# Designing a minibinder against an Alteromonas HPt domain

The target was an HPt (histidine phosphotransfer) domain-containing protein from Alteromonas. Its site was a mostly helical surface, with a hydrophobic patch bordered by polar and charged residues.

Target sequence: MNPDTLASQYTNSELWNRSAALGRLAGNETLLNRIADMFIAQIGQKQSQLQSAIDAEDAEAIRFESHSIKGVSGDVGADAVRQKSAEMEQLAKLGVLEDMPEHMLQLSVLIRATTMLMEKK

Starting 63-residue minibinder: MSREAYKAPMEAAMADDFTVAGARKAGFTEDEIIEIVLARMKYLGLSMEEQKEHDRQLEELAQ

Modelled complex:
């Protein structure tokens, strides 16, 4: 795992595109902060569920959990997390699982970097 | 534009192609959009089994 190397490849706005998410919410900062807090509260359990699916090599469960992470990350503007989870969802749809442990490590690094930015809001 | 049935906001929240802009174009009020966004976040935070059970119950209500 190369957390400093991977996270350093992303700008703060790629990790959390607050302005784009705010624009989609018509400038409602209170709502954005609420869903960012929900993302922070929920994402750990989603990570554990996805890790379990990967350990089981359960392609449909990987696809399902990746899809859910893509959805919540898209809603809050966590663009890097959304992009990685979308890649994992697509690979799972194709049954291409051999690199999922590395993808999961990368996803976890991005989630940590993003949630650290969100906690400073 | 139809804002049908007590199920419609939840169906919008669960849609793969959900957007706030789409909900606004469909005629949902800003308060309704807030509820949809919050419901969507809650739904997506559920486990796979919980989401599938929620889907099944919602499908029964649509009949």
């Amino acid at each position: 795992m190369n957390p400093d190397t991977l996270a350093s490849q992303y700008t703060n706005s790629e990790l959390w595109n607050r302005s784009a998410a705010l624009g989609r919410l018509a400038g409602n900062e209170t709502l954005l902060n609420r869903i960012a807090d929900m993302f922070i509260a929920q994402i750990g359990q989603k990570q554990s569920q996805l890790q379990s699916a990967i350990d089981a090599e359960d392609a449909e469960a990987i696809r399902f959990e990746s899809h859910s992470i893509k959805g919540v990350s898209g809603d809050v503007g966590a663009d890097a997390v959304r992009q990685k989870s979308a890649e994992m969802e697509q690979l799972a749809k194709l049954g291409v699982l051999e690199d999922m442990p590395e993808h999961m490590l990368q996803l976890s690094v991005l989630i940590r970097a993003t949630t650290m930015l969100m906690e400073k809001k | 534009m139809s804002r049908e049935a007590y199920k419609a906001p939840m169906e919008a929240a669960m849609a793969d192609d959900f957007t706030v802009a789409g909900a606004r174009k469909a005629g949902f009020t800003e308060d309704e959009i807030i509820e949809i966004v919050l419901a969507r976040m809650k739904y997506l935070g559920l486990s796979m089994e919980e989401q599938k059970e929620h889907d099944r119950q919602l499908e029964e209500l649509a009949q």

All structures here were computed, and every verdict on binding is a prediction from a modelled interface, not a measurement.

Initially, the binder's helix 3 laid I34, V37 and L38 against target L31, and set M41 among target I35, M38, F39, V72, D75 and V76. Binder R40 formed a salt bridge with target D75, binder L44 covered target G71 and V72, and helix 4 rested on target F64. Each mutant was made from, and compared with, the best design so far, called the baseline. All substitutions were in the binder.

## 1. A15S, R24K, E35R, M41L

Computed binding went down. Positions 15, 24 and 35 had little or no target contact before or after. Leucine at 41 kept target I35, M38, V72 and D75 but missed F39 and V76, suggesting that the shorter, branched side chain lacked methionine's reach. Helix 4 also lost contacts.

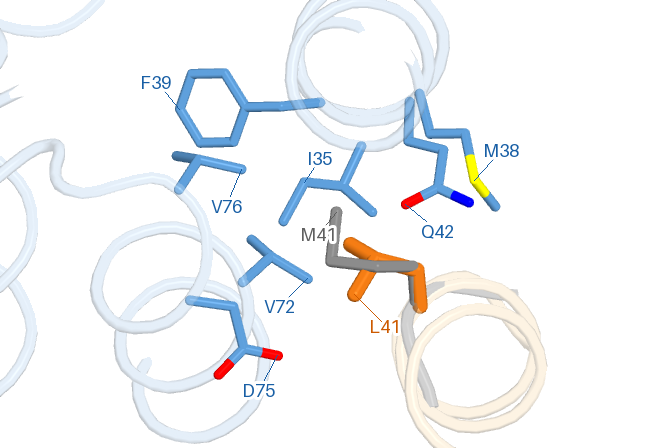
M41L, with the old side chain in gray, the new in orange, and target residues including I35, F39 and V76 in blue. In every panel, a dashed line is a polar contact in that particular model; the text counts only contacts that most of the models share.

## 2. V20Q, L38Y, S47L

This mutant ranked far worse and could not be placed reliably on the target. Binder L38 had rested against target L31 and R34, while positions 20 and 47 had only grazed the surface. Tyrosine may have been too bulky, but there were no dependable new contacts to check.

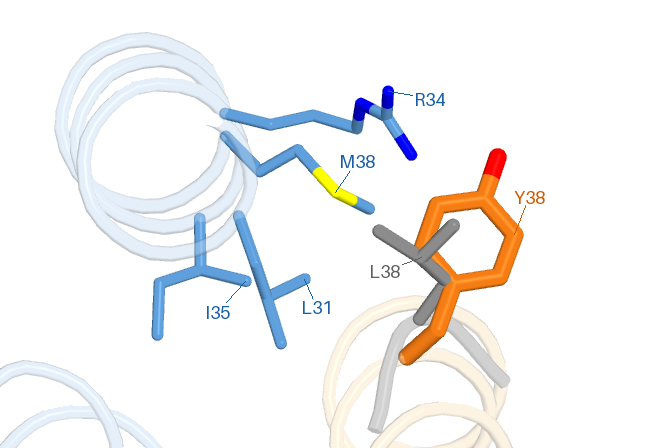
L38Y beside target L31, R34, I35 and M38.

## 3. D16R, V20H, R24F, L38F

These substitutions were predicted to impair binding. Binder F38 added contacts with target I35 and M38, and binder H20 hydrogen-bonded to the backbone of target R24 and L25. However, position 16 lost its hydrogen bond to target H67, and binder M41 lost target V76. Those losses may have outweighed the additions.

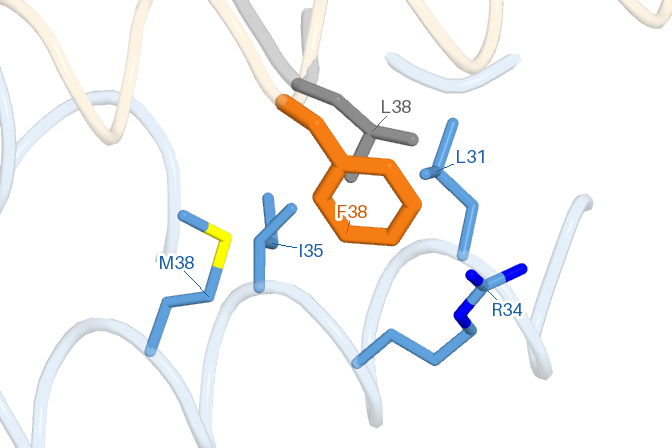
L38F with target L31, R34, I35 and M38.

## 4. V20T, L38F, L44E, Q51R

The calculation strongly disfavored this set and found no convincing pose. Binder L44 had covered target G71 and V72, a nonpolar spot where burying glutamate would probably be costly. The mutant also replaced binder Q51, which had hydrogen-bonded to target S68, so the blame could have been shared.

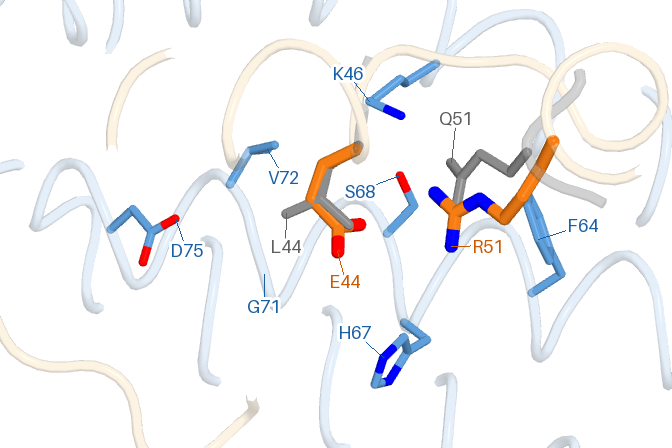
L44E and Q51R near target F64, S68, G71 and V72.

## 5. A21E, V37M, G45A, M48E

Computed binding went up, and all four substitutions entered the baseline. Valine at 37 had touched target L31 and I35; the longer methionine gave up I35 but spanned L25, L31 and D75. Alanine at 45 rested on target Q42, which glycine had only brushed. Position 21 made no steady contact, and binder E48 kept target F64 despite sitting near the like charge of target E60.

Elsewhere, binder R24 gained a hydrogen bond to the backbone of target R24 and binder K42 met target M38, while helix 4 lost some contacts. Better packing along helix 3 was a plausible cause, though no substitution was isolated.

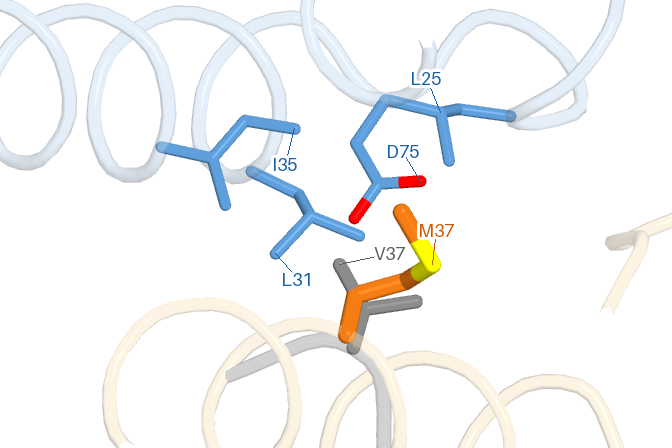
V37M among target L25, L31, I35 and D75.

## 6. K42H, L44M, A45R, Q51R

The combination was predicted to be very harmful, and no trustworthy complex emerged. In the baseline, binder K42, L44 and A45 had lain against target M38, G71/V72 and Q42, respectively. This closely fitted stretch may have had no room for arginine in place of alanine.

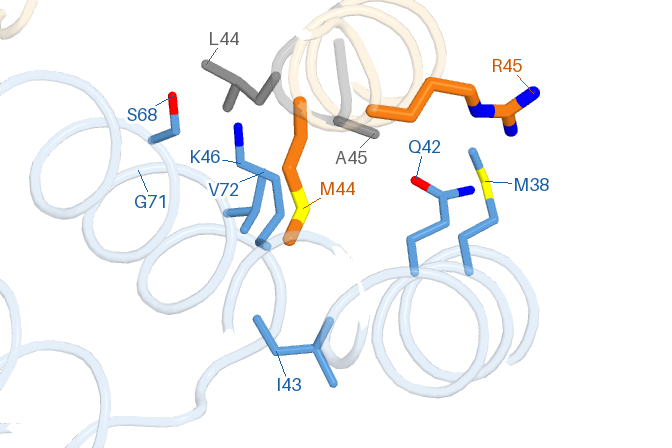
L44M and A45R near target Q42, K46, G71 and V72.

## 7. R24I, M41E, L44S

This mutant ranked worse and adopted a different pose. Glutamate at 41 left the hydrophobic patch for a salt bridge with target K46. Serine at 44 traded target G71 and V72 for hydrogen bonds to K46 and Q49, and binder I24 touched target L25. The new polar contacts apparently did not repay the lost nonpolar burial.

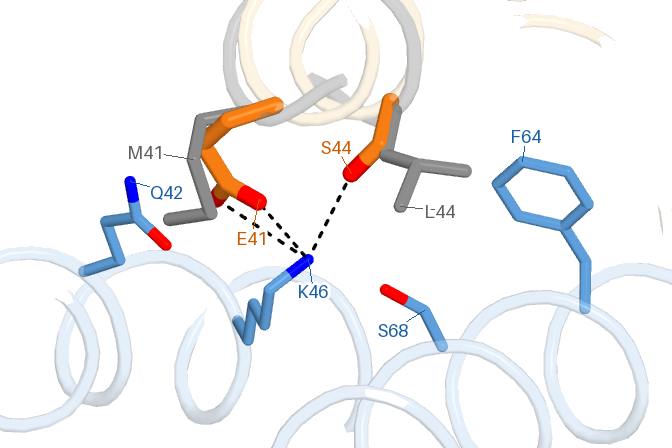
M41E and L44S with target Q42, K46, F64 and S68, the old binder overlaid on the new pose.

## 8. D16T, V20A, M37H, L38Y

Computed binding went down sharply. Binder Y38 gained target I35 and a hydrogen bond to target R34, but position 37 lost target L31 and position 16 no longer hydrogen-bonded to target H67. Binder M41 also lost target D75 and V76. As in mutant 3, a ring at 38 may have unsettled the nearby methionine.

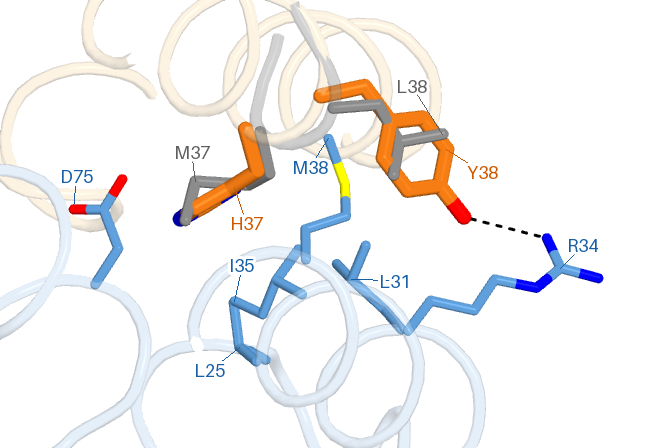
L38Y and M37H among target L25, L31, R34, I35 and D75.

## 9. P9I, M14R, E35Y

These substitutions were predicted to improve binding, and all three were carried forward. None of the positions had a steady target contact before or after, and binder M41 stopped touching target D75, so the contacts did not explain the gain. Removing a proline from helix 1 might have steadied the binder's fold, but that was not tested separately.

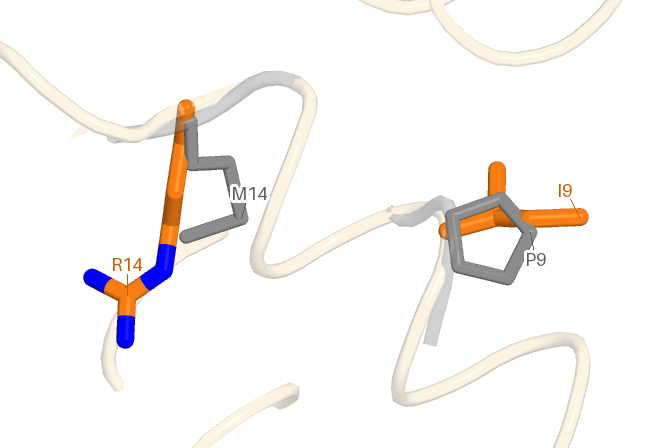
P9I and M14R, with no target residue near enough to draw.

## 10. D16N, R24L, L38Q, L44F

Against the new baseline, this mutant ranked far worse. The pose shifted: position 44 moved from target G71 and V72 to F64, and position 38 from target L31 and R34 to M38. Binder L24 found target L25 and L31, but the hydrogen bonds from positions 16 and 24 disappeared. The two original leucines may have helped keep helix 3 in register.

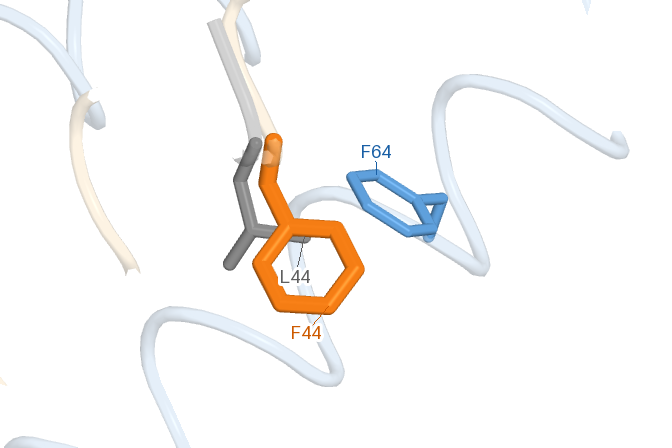
L44F beside target F64, with the old binder superimposed on the new pose.

## 11. R40Q, M41W, E48I

The set was heavily disfavored by the calculation, leaving the binder's placement uncertain. Neutral glutamine could not reproduce the salt bridge from binder R40 to target D75, and tryptophan was probably too large for the space methionine had filled.

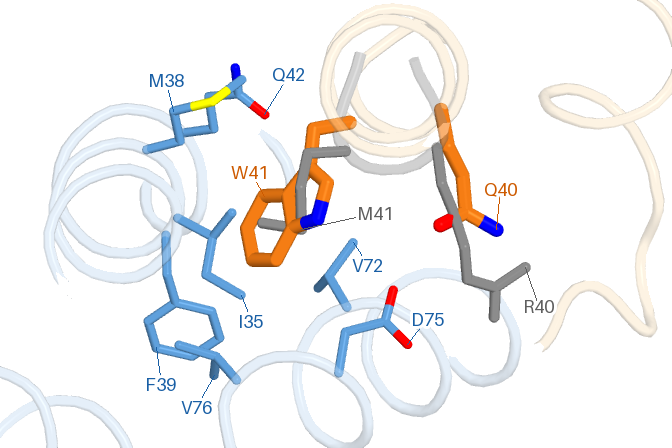
M41W and R40Q near target M38, F39, V72 and D75.

## 12. I34T, M37V, E48R

These substitutions were predicted to be harmless but no real help, so the baseline stayed. Threonine at 34 still touched target L31. Valine at 37 exchanged target L25 and D75 for I35, while arginine at 48 turned the charge mismatch with target E60 into a salt bridge. Either these positions were tolerant, or gains and losses cancelled.

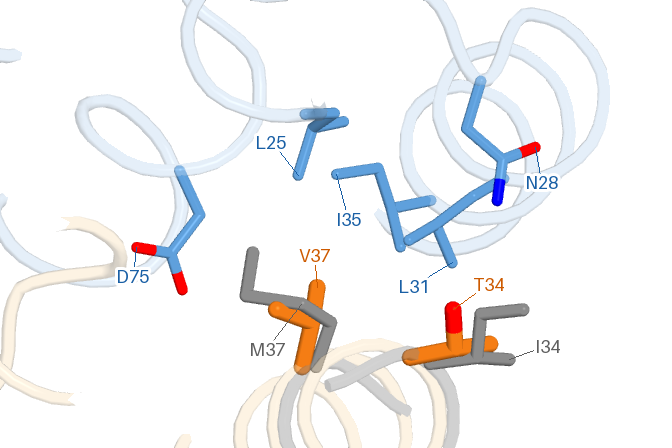
M37V and I34T with target L25, N28, L31, I35 and D75.

## 13. E30I, I34Y, M41E, E48I

Computed binding went far down, and the model settled on no reliable pose. Binder M41 had been surrounded by nonpolar side chains, which offer a carboxylate nothing in return for shedding water. Mutant 7 had suffered less with the same M41E, so the accompanying changes, such as tyrosine next to target L31, may also have mattered.

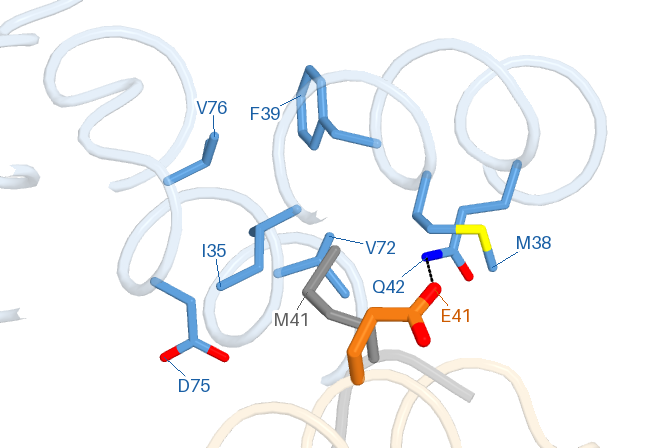
M41E amid target I35, M38, F39, V72 and V76.

## 14. Y35Q, M41F, A45G, E48M

This combination was predicted to be harmful. Phenylalanine at 41 kept most of the hydrophobic patch but touched target D75 instead of V76, perhaps because a rigid ring could not follow methionine's path. Glycine at 45 gave up the packing against target Q42, although methionine at 48 regained target A61. Binder R24 also lost its hydrogen bond, and binder K42 its contact with target M38.

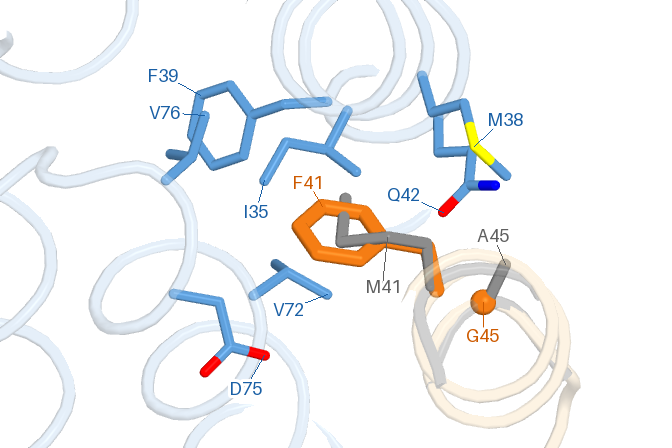
M41F and A45G near target F39, Q42, D75 and V76.

## 15. V20I, R40A, M41S

The mutant ranked much worse, with no credible bound arrangement. Alanine removed the charge that had paired with target D75, and serine was presumably too small and polar to cover the patch around target F39 and V76. Their separate costs could not be told apart.

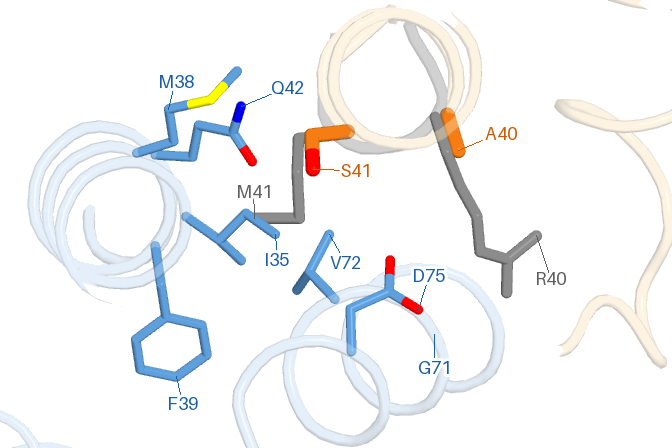
M41S and R40A facing target I35, M38, F39, V72 and D75.

## 16. D16H, E30S, M41Y, L46Y

Together these were predicted to impair binding severely, and the pose was unresolved. Tyrosine at 41 would have had to fit both a ring and a hydroxyl into the hydrophobic patch. Binder D16 and L46, which had hydrogen-bonded to target H67 and K46, were replaced too, though the latter bond came from the binder's backbone.

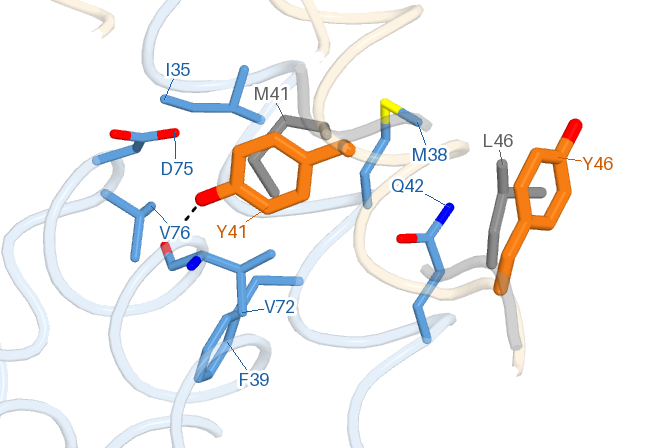
M41Y and L46Y with target M38, F39, Q42 and V72.

## 17. T29S, M41L, A45N, E48P

The calculation disfavored this mutant. Leucine at 41 again missed target F39 and V76, and this time V72 as well. Asparagine at 45 gained a hydrogen bond to target Q42, but binder L46 lost its backbone bond to target K46. Proline at 48 still touched target F64. The parallel with mutant 1 pointed toward incomplete packing by leucine.

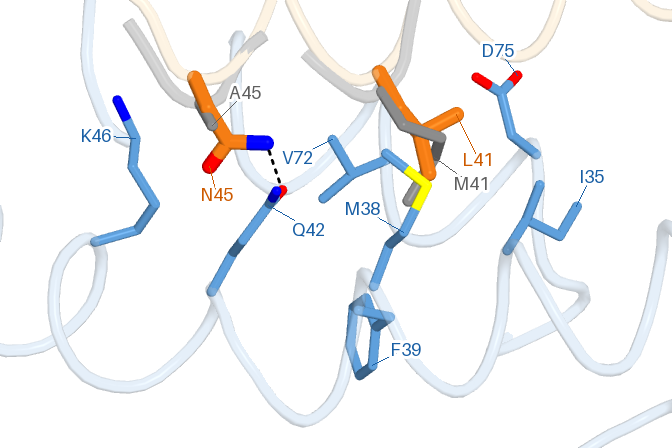
M41L and A45N beside target I35, F39, Q42, K46 and V72.

## 18. V20D, R24W, M41W

Computed binding went down steeply, and no dependable interface remained to inspect. As in mutant 11, tryptophan at 41 probably crowded the patch. The helix 2 changes may have added to the damage, since binder R24 had hydrogen-bonded to the target's backbone.

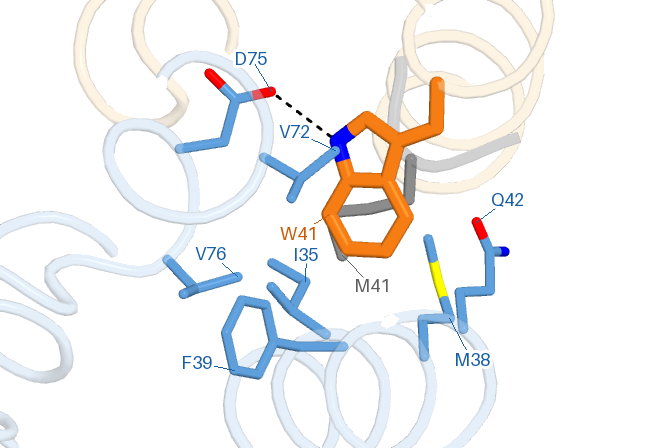
M41W among target I35, M38, F39, V72 and V76.

## 19. F18M, L44V, A45L, E48A

This set was predicted to be very harmful. Valine at 44 kept target V72 but exchanged G71 and the hydrogen bond to K46 for contacts with S68. Leucine at 45 reached beyond target Q42 to K46 and V72, while binder M41 lost target V76 and binder R24 lost its hydrogen bond. Reshaping the end of helix 3 may have disturbed how the rest was seated.

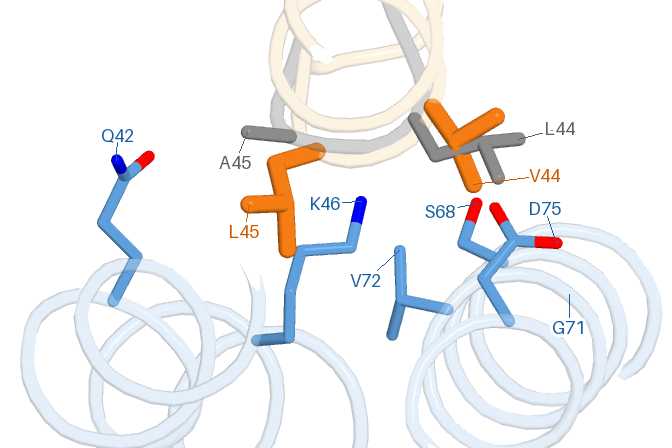
L44V and A45L near target Q42, K46, S68, G71 and V72.

## The best design and what the predictions favored

Mutant 9 was the best overall and ranked far better than the start, with a confidently predicted interface. It carried A21E, V37M, G45A and M48E from mutant 5, plus P9I, M14R and E35Y.

Final sequence: MSREAYKAIMEAARADDFTVEGARKAGFTEDEIIYIMLARMKYLALSEEEQKEHDRQLEELAQ

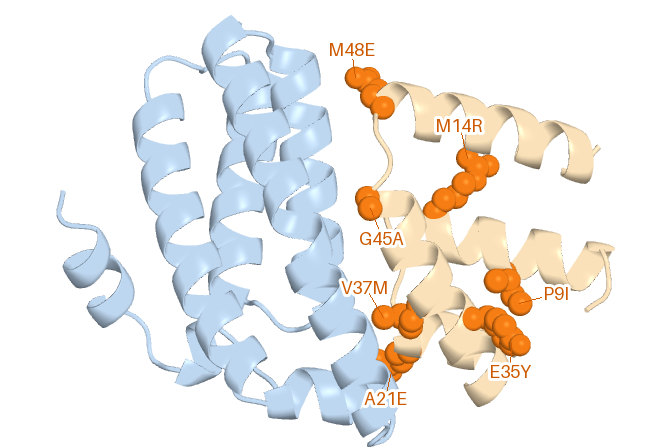
The final complex, with the target in pale blue, the binder in pale orange, and side chains that differ from the start as orange spheres.

The predictions favored a helix presenting a long, flexible, nonpolar side chain, binder M41, to target I35, M38, F39, V72 and V76. Around it they favored leucine at 38 against target L31 and R34, leucine at 44 over target G71 and V72, and a small alanine at 45 against target Q42. The favored polar contacts joined binder R40 to target D75, binder D16 to target H67, and binder R24 to the target's backbone.

Positions 34 and 37, against target L31, and 48, against target F64, appeared more forgiving: I34, M37 and E48 ranked about level with T34, V37 and R48.

Because substitutions always came in groups, these preferences are inferences. With that caveat, the predictions favored avoiding branched, aromatic, small polar or acidic residues at 41, rings at 38, larger residues at 45, and replacements for D16, R40 or L44. Extra contacts at the rim were not favored when they came with poorer packing in the hydrophobic center.